# Designing a minibinder against a Priestia endophytica DUF6262 family protein

Target, the DUF6262 family protein from Priestia endophytica: MTKYNRREQLQAVHRARRADTKQKIEAAIQQLIQSSQSINFNSVSKEAGISKATLYNTPQLRKQVETLRQQ

Starting binder: NNNHSGLSPEEVRAIMREVDRIRGEAMRLLRQQGLNDKADALRRLRGRSVRTMISTMKRVADEVDDDHISIAILEMVALLSRML

The two are predicted to dock like this:
């Protein structure tokens, strides 16, 4: 049984924003791979249209970028 | 305190010590690469408000192509954000 409350509503908004950010980063990584471009914090943030601060605060994808950079 | 209530004076001092350490190292690396304008931007943050430091650091990180340096700057932002 789901009931409405303000805290759950705010948490849903934050989840949607994080999901949108994750989708932008994932799409940027795929685009860079497809175009044979270097993958690093600079290129991913620029391709995704997000700040490096936003990328830094997405830990799973930050780690993925760091791993791909070393390849 | 705002979103992260419970920071003690000792915790604030520890955060600022670590921020100062990272800032000095980032400045050194930037000068080694000839990026003196960006190193000076970080130097001028001494004594400024937490919000001003965060705002400037985010801009400098976006301008720095070297990932090692930009990530170090963003660690300072994360530390300072605990004080907001």
């Amino acid at each position: 049984m789901t009931k409405y409350n303000r805290r759950e509503q705010l948490q849903a908004v934050h989840r949607a924003r994080r999901a949108d950010t994750k989708q932008k980063i994932e799409a940027a990584i795929q685009q860079l791979i497809q175009s044979s471009q270097s993958i690093n914090f600079n290129s991913v943030s620029k391709e995704a249209g997000i700040s490096k601060a936003t990328l830094y605060n997405t830990p799973q994808l930050r780690k993925q970028v760091e791993t791909l950079r070393q390849q | 305190n705002n979103n992260h209530s419970g920071l003690s004076p000792e915790e604030v001092r520890a955060i600022m010590r670590e921020v100062d350490r990272i800032r000095g190292e980032a400045m050194r690396l930037l000068r080694q690469q000839g990026l003196n304008d960006k190193a000076d931007a970080l130097r001028r943050l001494r004594g400024r408000s937490v919000r001003t430091m965060i705002s400037t650091m985010k801009r400098v990180a976006d301008e720095v192509d070297d990932d090692h340096i930009s990530i170090a700057i963003l660690e300072m932002v994360a530390l300072l954000s605990r004080m907001l």

All structures and binding effects here were computed, and none was tested experimentally.

## Helix 3 and the contacts around the adjoining loop

The first design combined D62→L and D65→Q in the binder. D62, in helix 3, had rested against target S51 and hydrogen-bonded to the backbone of target K52, while D65, in the following loop, had hydrogen-bonded to target N42. The modelled interface deteriorated sharply, and no reliable binding pose emerged. Leucine's side chain cannot hydrogen-bond, and both changes removed a negative charge facing a lysine-rich surface, so either could have contributed.

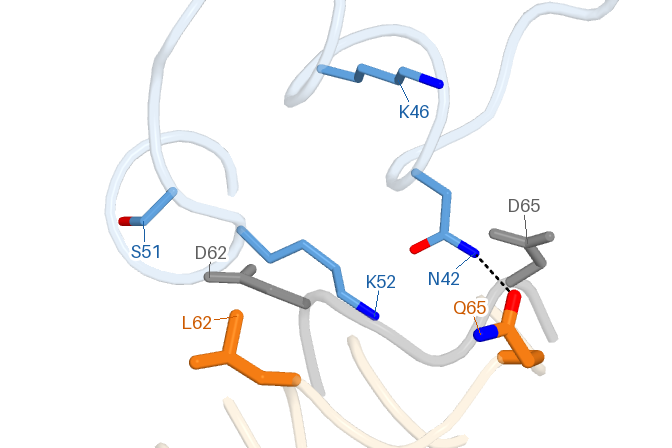
D62→L and D65→Q near target N42, K46, S51 and K52, with old side chains gray, new ones orange and target residues blue. Here and below, any dashes link polar atoms that lie close in one sampled model; some don't hold up in repeat predictions, and the text doesn't count them.

Again from the starting binder, K58→A was paired with D62→N. K58, also in helix 3, had packed against target A53, close to D62's contacts with target S51 and K52. The modelled interaction became much weaker, with no dependable placement. Asparagine keeps aspartate's shape but lacks its charge, which may matter here, although the shortened K58 clouded the comparison.

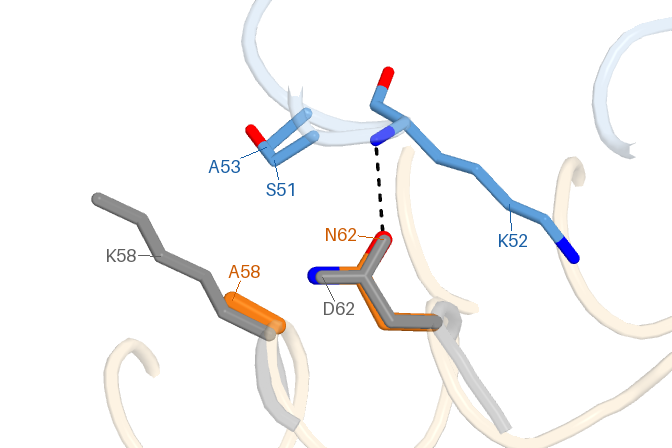
K58→A and D62→N beside target S51, K52 and A53.

A61→N and D62→H altered two neighbors that had both hydrogen-bonded to target K52, A61 through its own backbone. The result was a far poorer modelled interface and an uncertain pose. A backbone bond can survive a new side chain, so crowding or the loss of D62's carboxylate seemed likelier explanations.

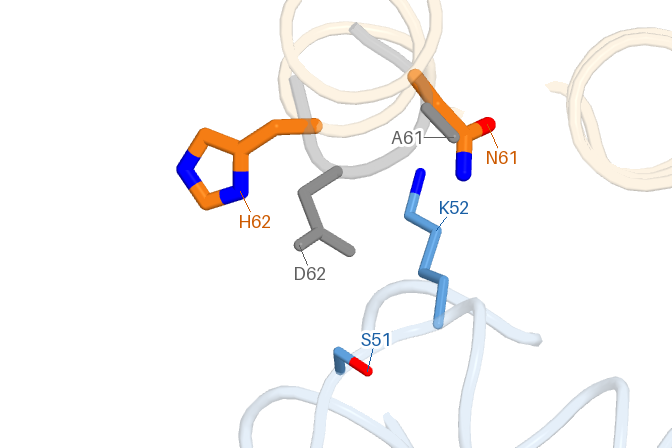
A61→N and D62→H next to target S51 and K52.

The next design carried A61→D and L74→M. Besides A61's backbone bond to target K52, this involved helix 4, where L74 had nestled against target K52, A53 and Y56. The modelled interaction weakened greatly, and the binder could not be placed reliably. Methionine is hydrophobic too, but its flexible, unbranched chain may fill that space less well than leucine.

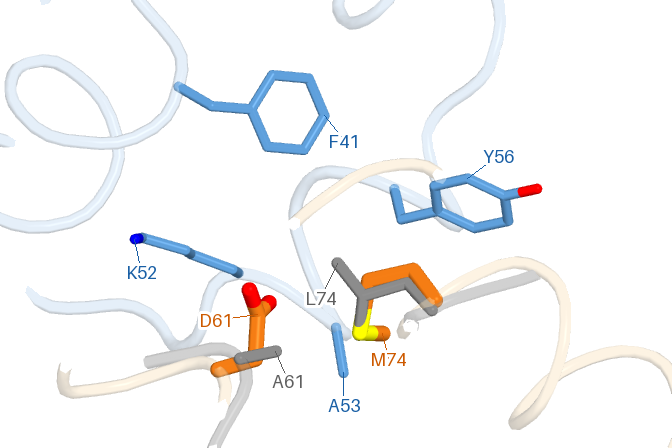
A61→D and L74→M, laid onto the earlier pose, with target F41, K52, A53 and Y56.

D62→E came with D67→N. While D62 had engaged target S51 and K52, D67 in helix 4 had packed against target N40 and F41, hydrogen-bonded to the backbone of target F41 and N42, and formed a salt bridge with target R69. The modelled interface deteriorated, leaving the pose in doubt. Glutamate keeps the charge but may overshoot a closely spaced backbone partner, and asparagine cannot form a salt bridge.

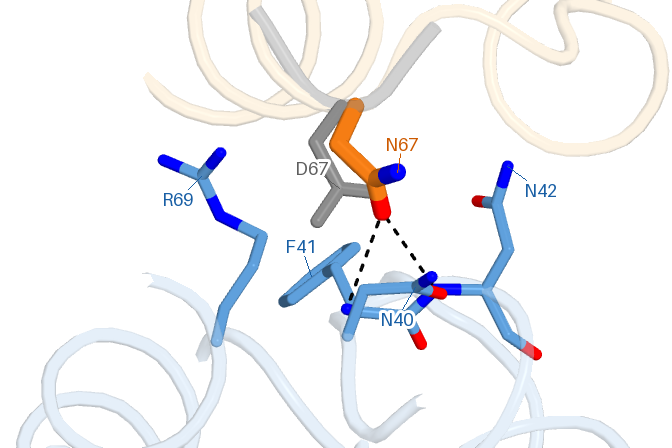
D67→N among target N40, F41, N42 and R69.

D67→S and A78→Q followed, replacing that well-connected aspartate and a helix 4 alanine that had only grazed target Y56. This made the modelled interaction much weaker, with no trustworthy pose. Serine, like asparagine, lacks the charge that probably suits the pocket of backbone NH groups beside target R69, though the larger residue at 78 may also have interfered.

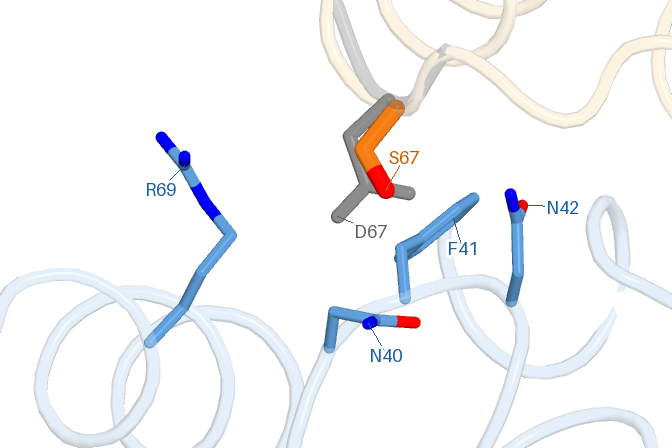
D67→S with target N40, F41, N42 and R69.

Another design joined A61→D to D65→E, at positions that had hydrogen-bonded to target K52 and N42, respectively. The modelled interface got worse. D61 kept the backbone bond and added a salt bridge to target K52, but E65 hardly reached target N42. Binder V64, S70 and E75 gained contacts, while K58 came off target A53 and D62 lost its hold on target S51 and K52. The new contacts apparently did not repay that shift. Since a pose survived with D61, L74→M became the stronger suspect in the earlier pairing.

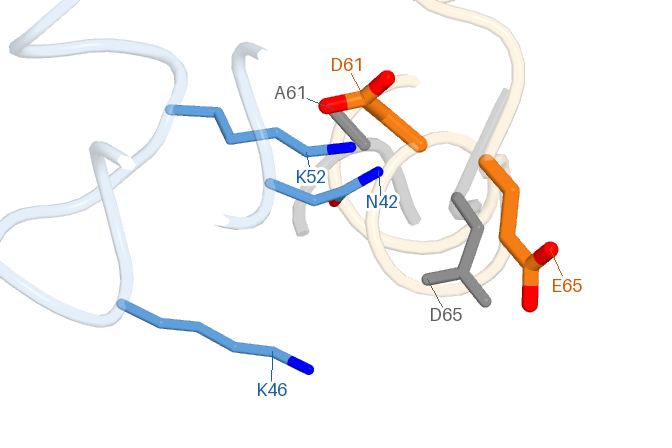
A61→D and D65→E near target N42, K46 and K52.

A61→V and E75→S changed the alanine bonded to target K52 and a helix 4 glutamate that had hydrogen-bonded to target Y56. A weaker modelled interaction resulted. V61 kept the backbone bond and packed against target K52, whereas S75 only brushed target Y56, probably being too short to bond. Binder D65, S70 and I71 picked up contacts, but D67 lost its packing on target F41 and its bond to the target N42 backbone, which may have added to the cost.

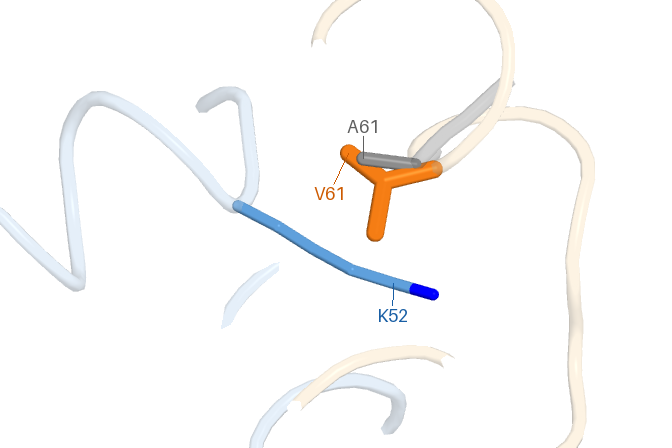
A61→V beside target K52.

D62→L and D65→L put leucines where aspartates had hydrogen-bonded to target K52 and N42. The modelled interface deteriorated severely, and no convincing pose remained. Hydrophobic side chains seemed poor substitutes along this polar stretch.

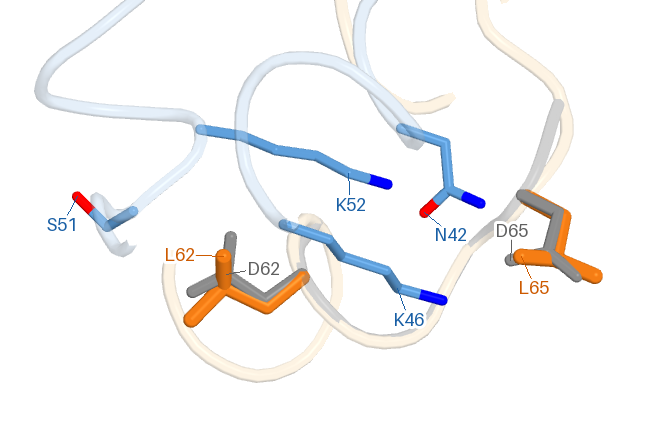
D62→L and D65→L, laid onto the earlier pose, with target N42, K46, S51 and K52.

## Helix 4, its neighbors and the outlying positions

With the starting binder still the working design, L74→F and E75→Q changed the leucine lying against target K52, A53 and Y56 and the glutamate bonded to target Y56. The modelled interaction was far weaker, and its geometry unreliable. Phenylalanine may be too bulky for leucine's space, and glutamine is generally a weaker hydrogen-bond acceptor than glutamate.

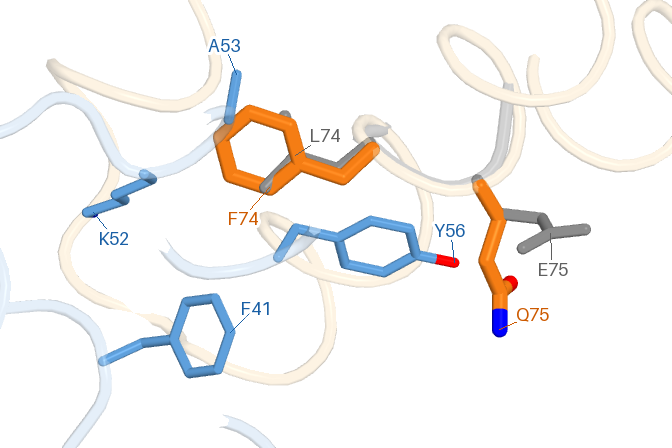
L74→F and E75→Q, laid onto the earlier pose, with target F41, K52, A53 and Y56.

D65→W was combined with S70→Q. D65 had bonded to target N42, and S70 in helix 4 had made only glancing contact with target K52. A large deterioration of the modelled interface followed, with no settled pose. Both replacements were bigger and may have crowded the approach to the target.

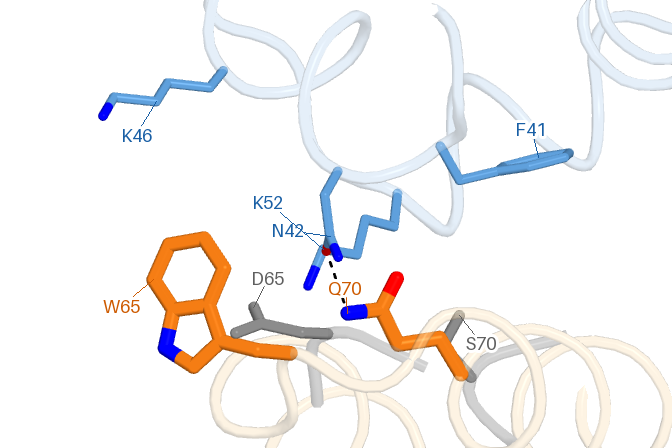
D65→W and S70→Q near target F41, N42, K46 and K52.

A41→E in binder helix 2 and H68→D in helix 4 replaced residues that had no consistent contact with the target. The modelled interface improved, and this became the working design. E41 still made no steady contact, but D68 formed a salt bridge with target R69, already D67's partner. A second carboxylate at that arginine was the likeliest explanation, although the two changes were not separated.

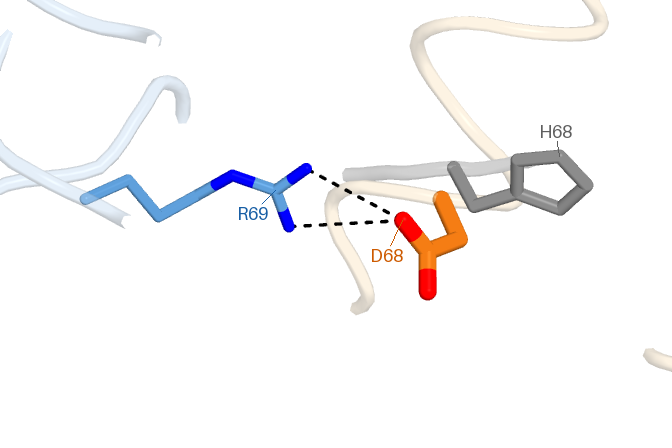
H68→D beside target R69.

On that background, L29→S and Q32→R changed two helix 1 residues with no lasting target contact. The modelled interaction stayed about the same, and the pair was not kept. Neither new residue engaged the target, and a hydrogen bond gained between binder S70 and target K52 made no evident difference.

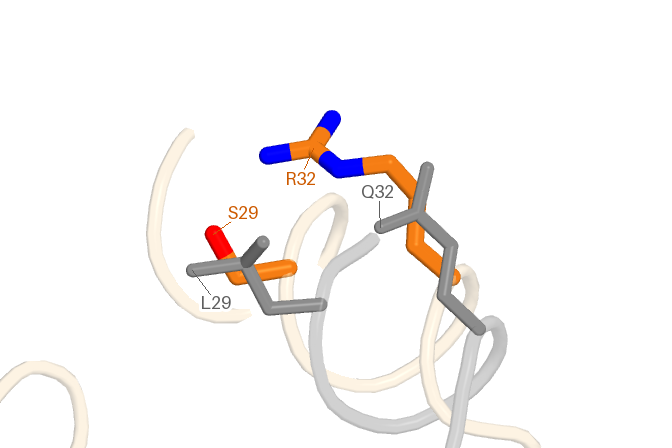
L29→S and Q32→R, with no target residue close enough to draw.

A61→Y and L74→W introduced aromatic rings where A61 had bonded to target K52 and L74 had packed against target K52, A53 and Y56. The modelled interface became far worse and offered no reliable pose. Two large rings converging on the same lysine probably could not be accommodated.

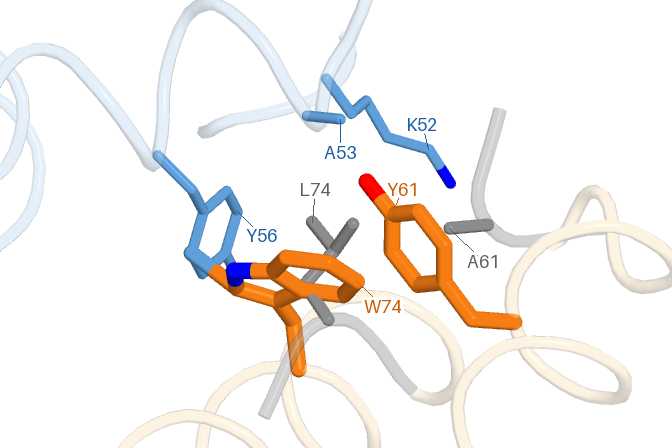
A61→Y and L74→W around target K52, A53 and Y56.

Next came D62→S and D65→V. D62 had held target S51 and K52, and in the working design D65 both packed against and hydrogen-bonded to target N42, besides forming a salt bridge with target K46. The modelled interaction weakened drastically. S62 just skimmed target K52, and V65 just skimmed target N42 and K52. Losing the bonds of both carboxylates plausibly explained the drop.

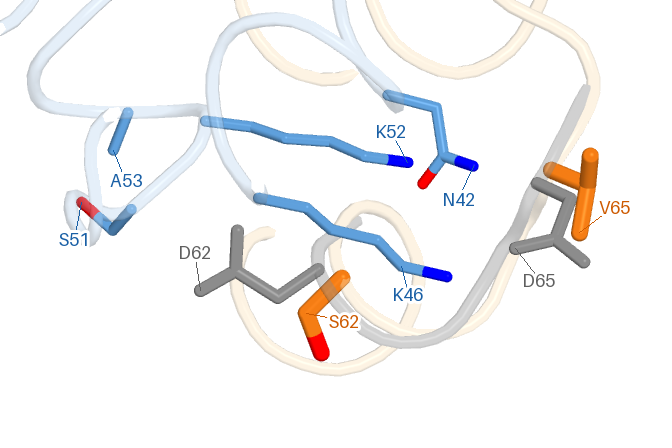
D62→S and D65→V with target N42, K46, S51, K52 and A53.

N2→H near the binder's N terminus and A26→S in helix 1 altered positions without steady target contacts. The modelled interface was essentially unchanged, so the working design stayed. The new residues also remained clear of the target, and binder D65 lost its hydrogen bond to target N42 at no apparent cost.

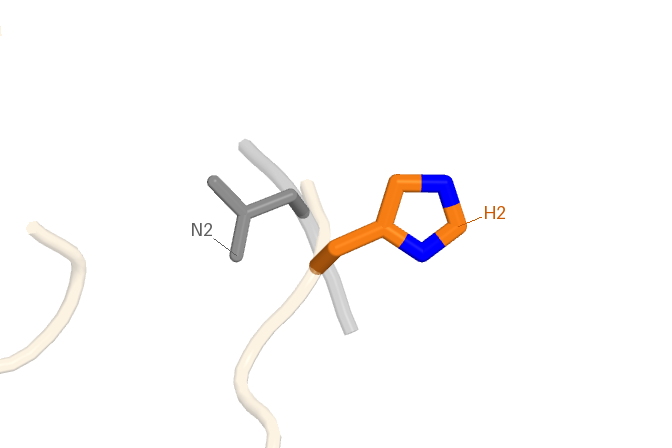
N2→H, with no target residue near enough to show.

K58→A was then paired with A72→P. K58 had packed against target A53, while A72 in helix 4 had no regular contact. The modelled interaction became much stronger, and both changes joined E41 and D68 in the working design. A58 only grazed target A53, P72 made no steady contact, and binder D65's hydrogen bond to target N42 disappeared, so the contacts did not explain the gain. Removing a lysine near a positive surface may have eased repulsion, or proline may have adjusted helix 4. The result also cast suspicion on D62→N in the earlier design containing K58→A.

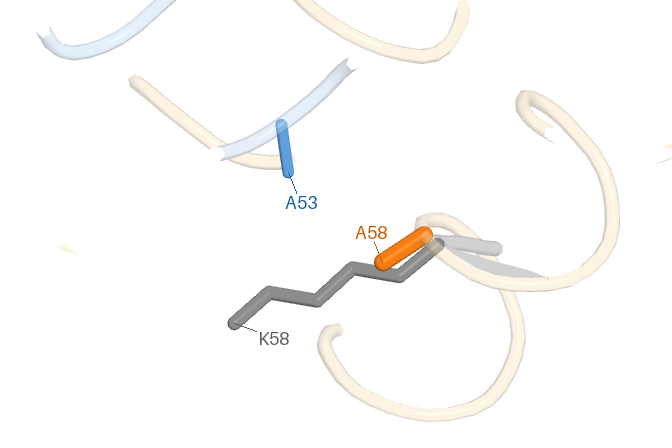
K58→A next to target A53.

D68→H and R82→P were made in this new working design. D68 had formed the salt bridge to target R69, and R82, late in helix 4, had no stable contact. The modelled interface deteriorated greatly. Neither new residue held on to the target. The lost bridge fitted the idea that D68 was useful, but proline could also have disrupted the end of the helix.

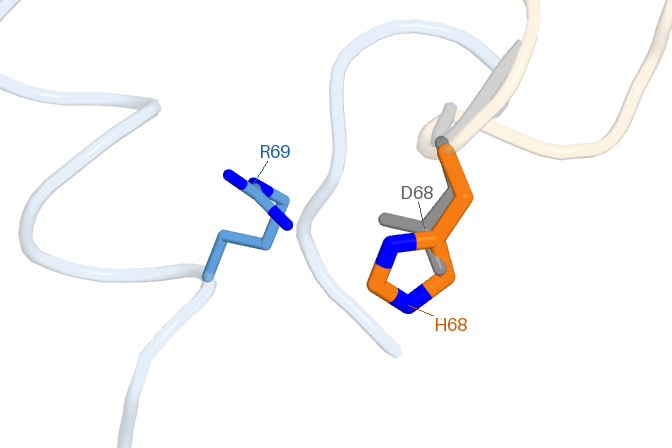
D68→H beside target R69.

L74→F and E75→S altered the packing against target K52, A53 and Y56 and the hydrogen bond to target Y56. The modelled interaction came out much weaker, without a credible pose. Both designs with F74 had now fared very badly, consistent with a space shaped for leucine, though both had also lost E75.

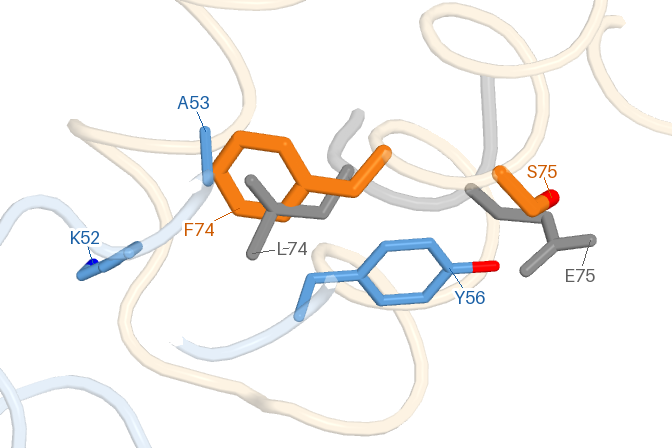
L74→F and E75→S with target K52, A53 and Y56.

## What the target wants from a binder

The best design carried A41→E, K58→A, H68→D and A72→P, and its confidently modelled interface was far better than the starting one.

Its sequence: NNNHSGLSPEEVRAIMREVDRIRGEAMRLLRQQGLNDKADELRRLRGRSVRTMISTMARVADEVDDDDISIPILEMVALLSRML

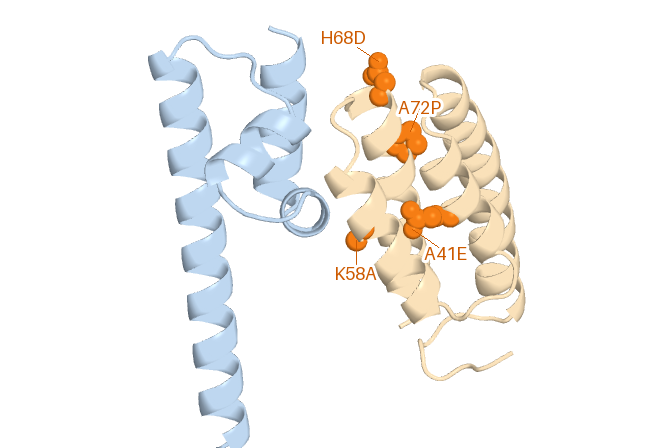
The whole final complex, with the target pale blue, the binder pale orange and side chains that differ from the start as orange spheres.

The predictions favored short, acidic binder side chains facing the target's basic residues and backbone. D62 bonded to the target K52 backbone, D65 paired with target K46, D67 bonded to the backbone of target F41 and N42, and D67 and D68 shared target R69. The backbones of binder A61 and V64 also held target K52, with alanine favored at 61.

Along helix 4, the models favored hydrophobic packing from I71 against target F41 and R69 and from L74 against target K52, A53 and Y56, with E75 long enough to hydrogen-bond to that tyrosine. A58 and P72 were favored as a pair, for reasons that remained unclear.

The predictions argued against neutralizing or lengthening the interface aspartates, replacing L74 with methionine or an aromatic residue, and adding bulk around target K52. Because every design carried two changes, these preferences were inferred from patterns across designs, and no single position was tested alone.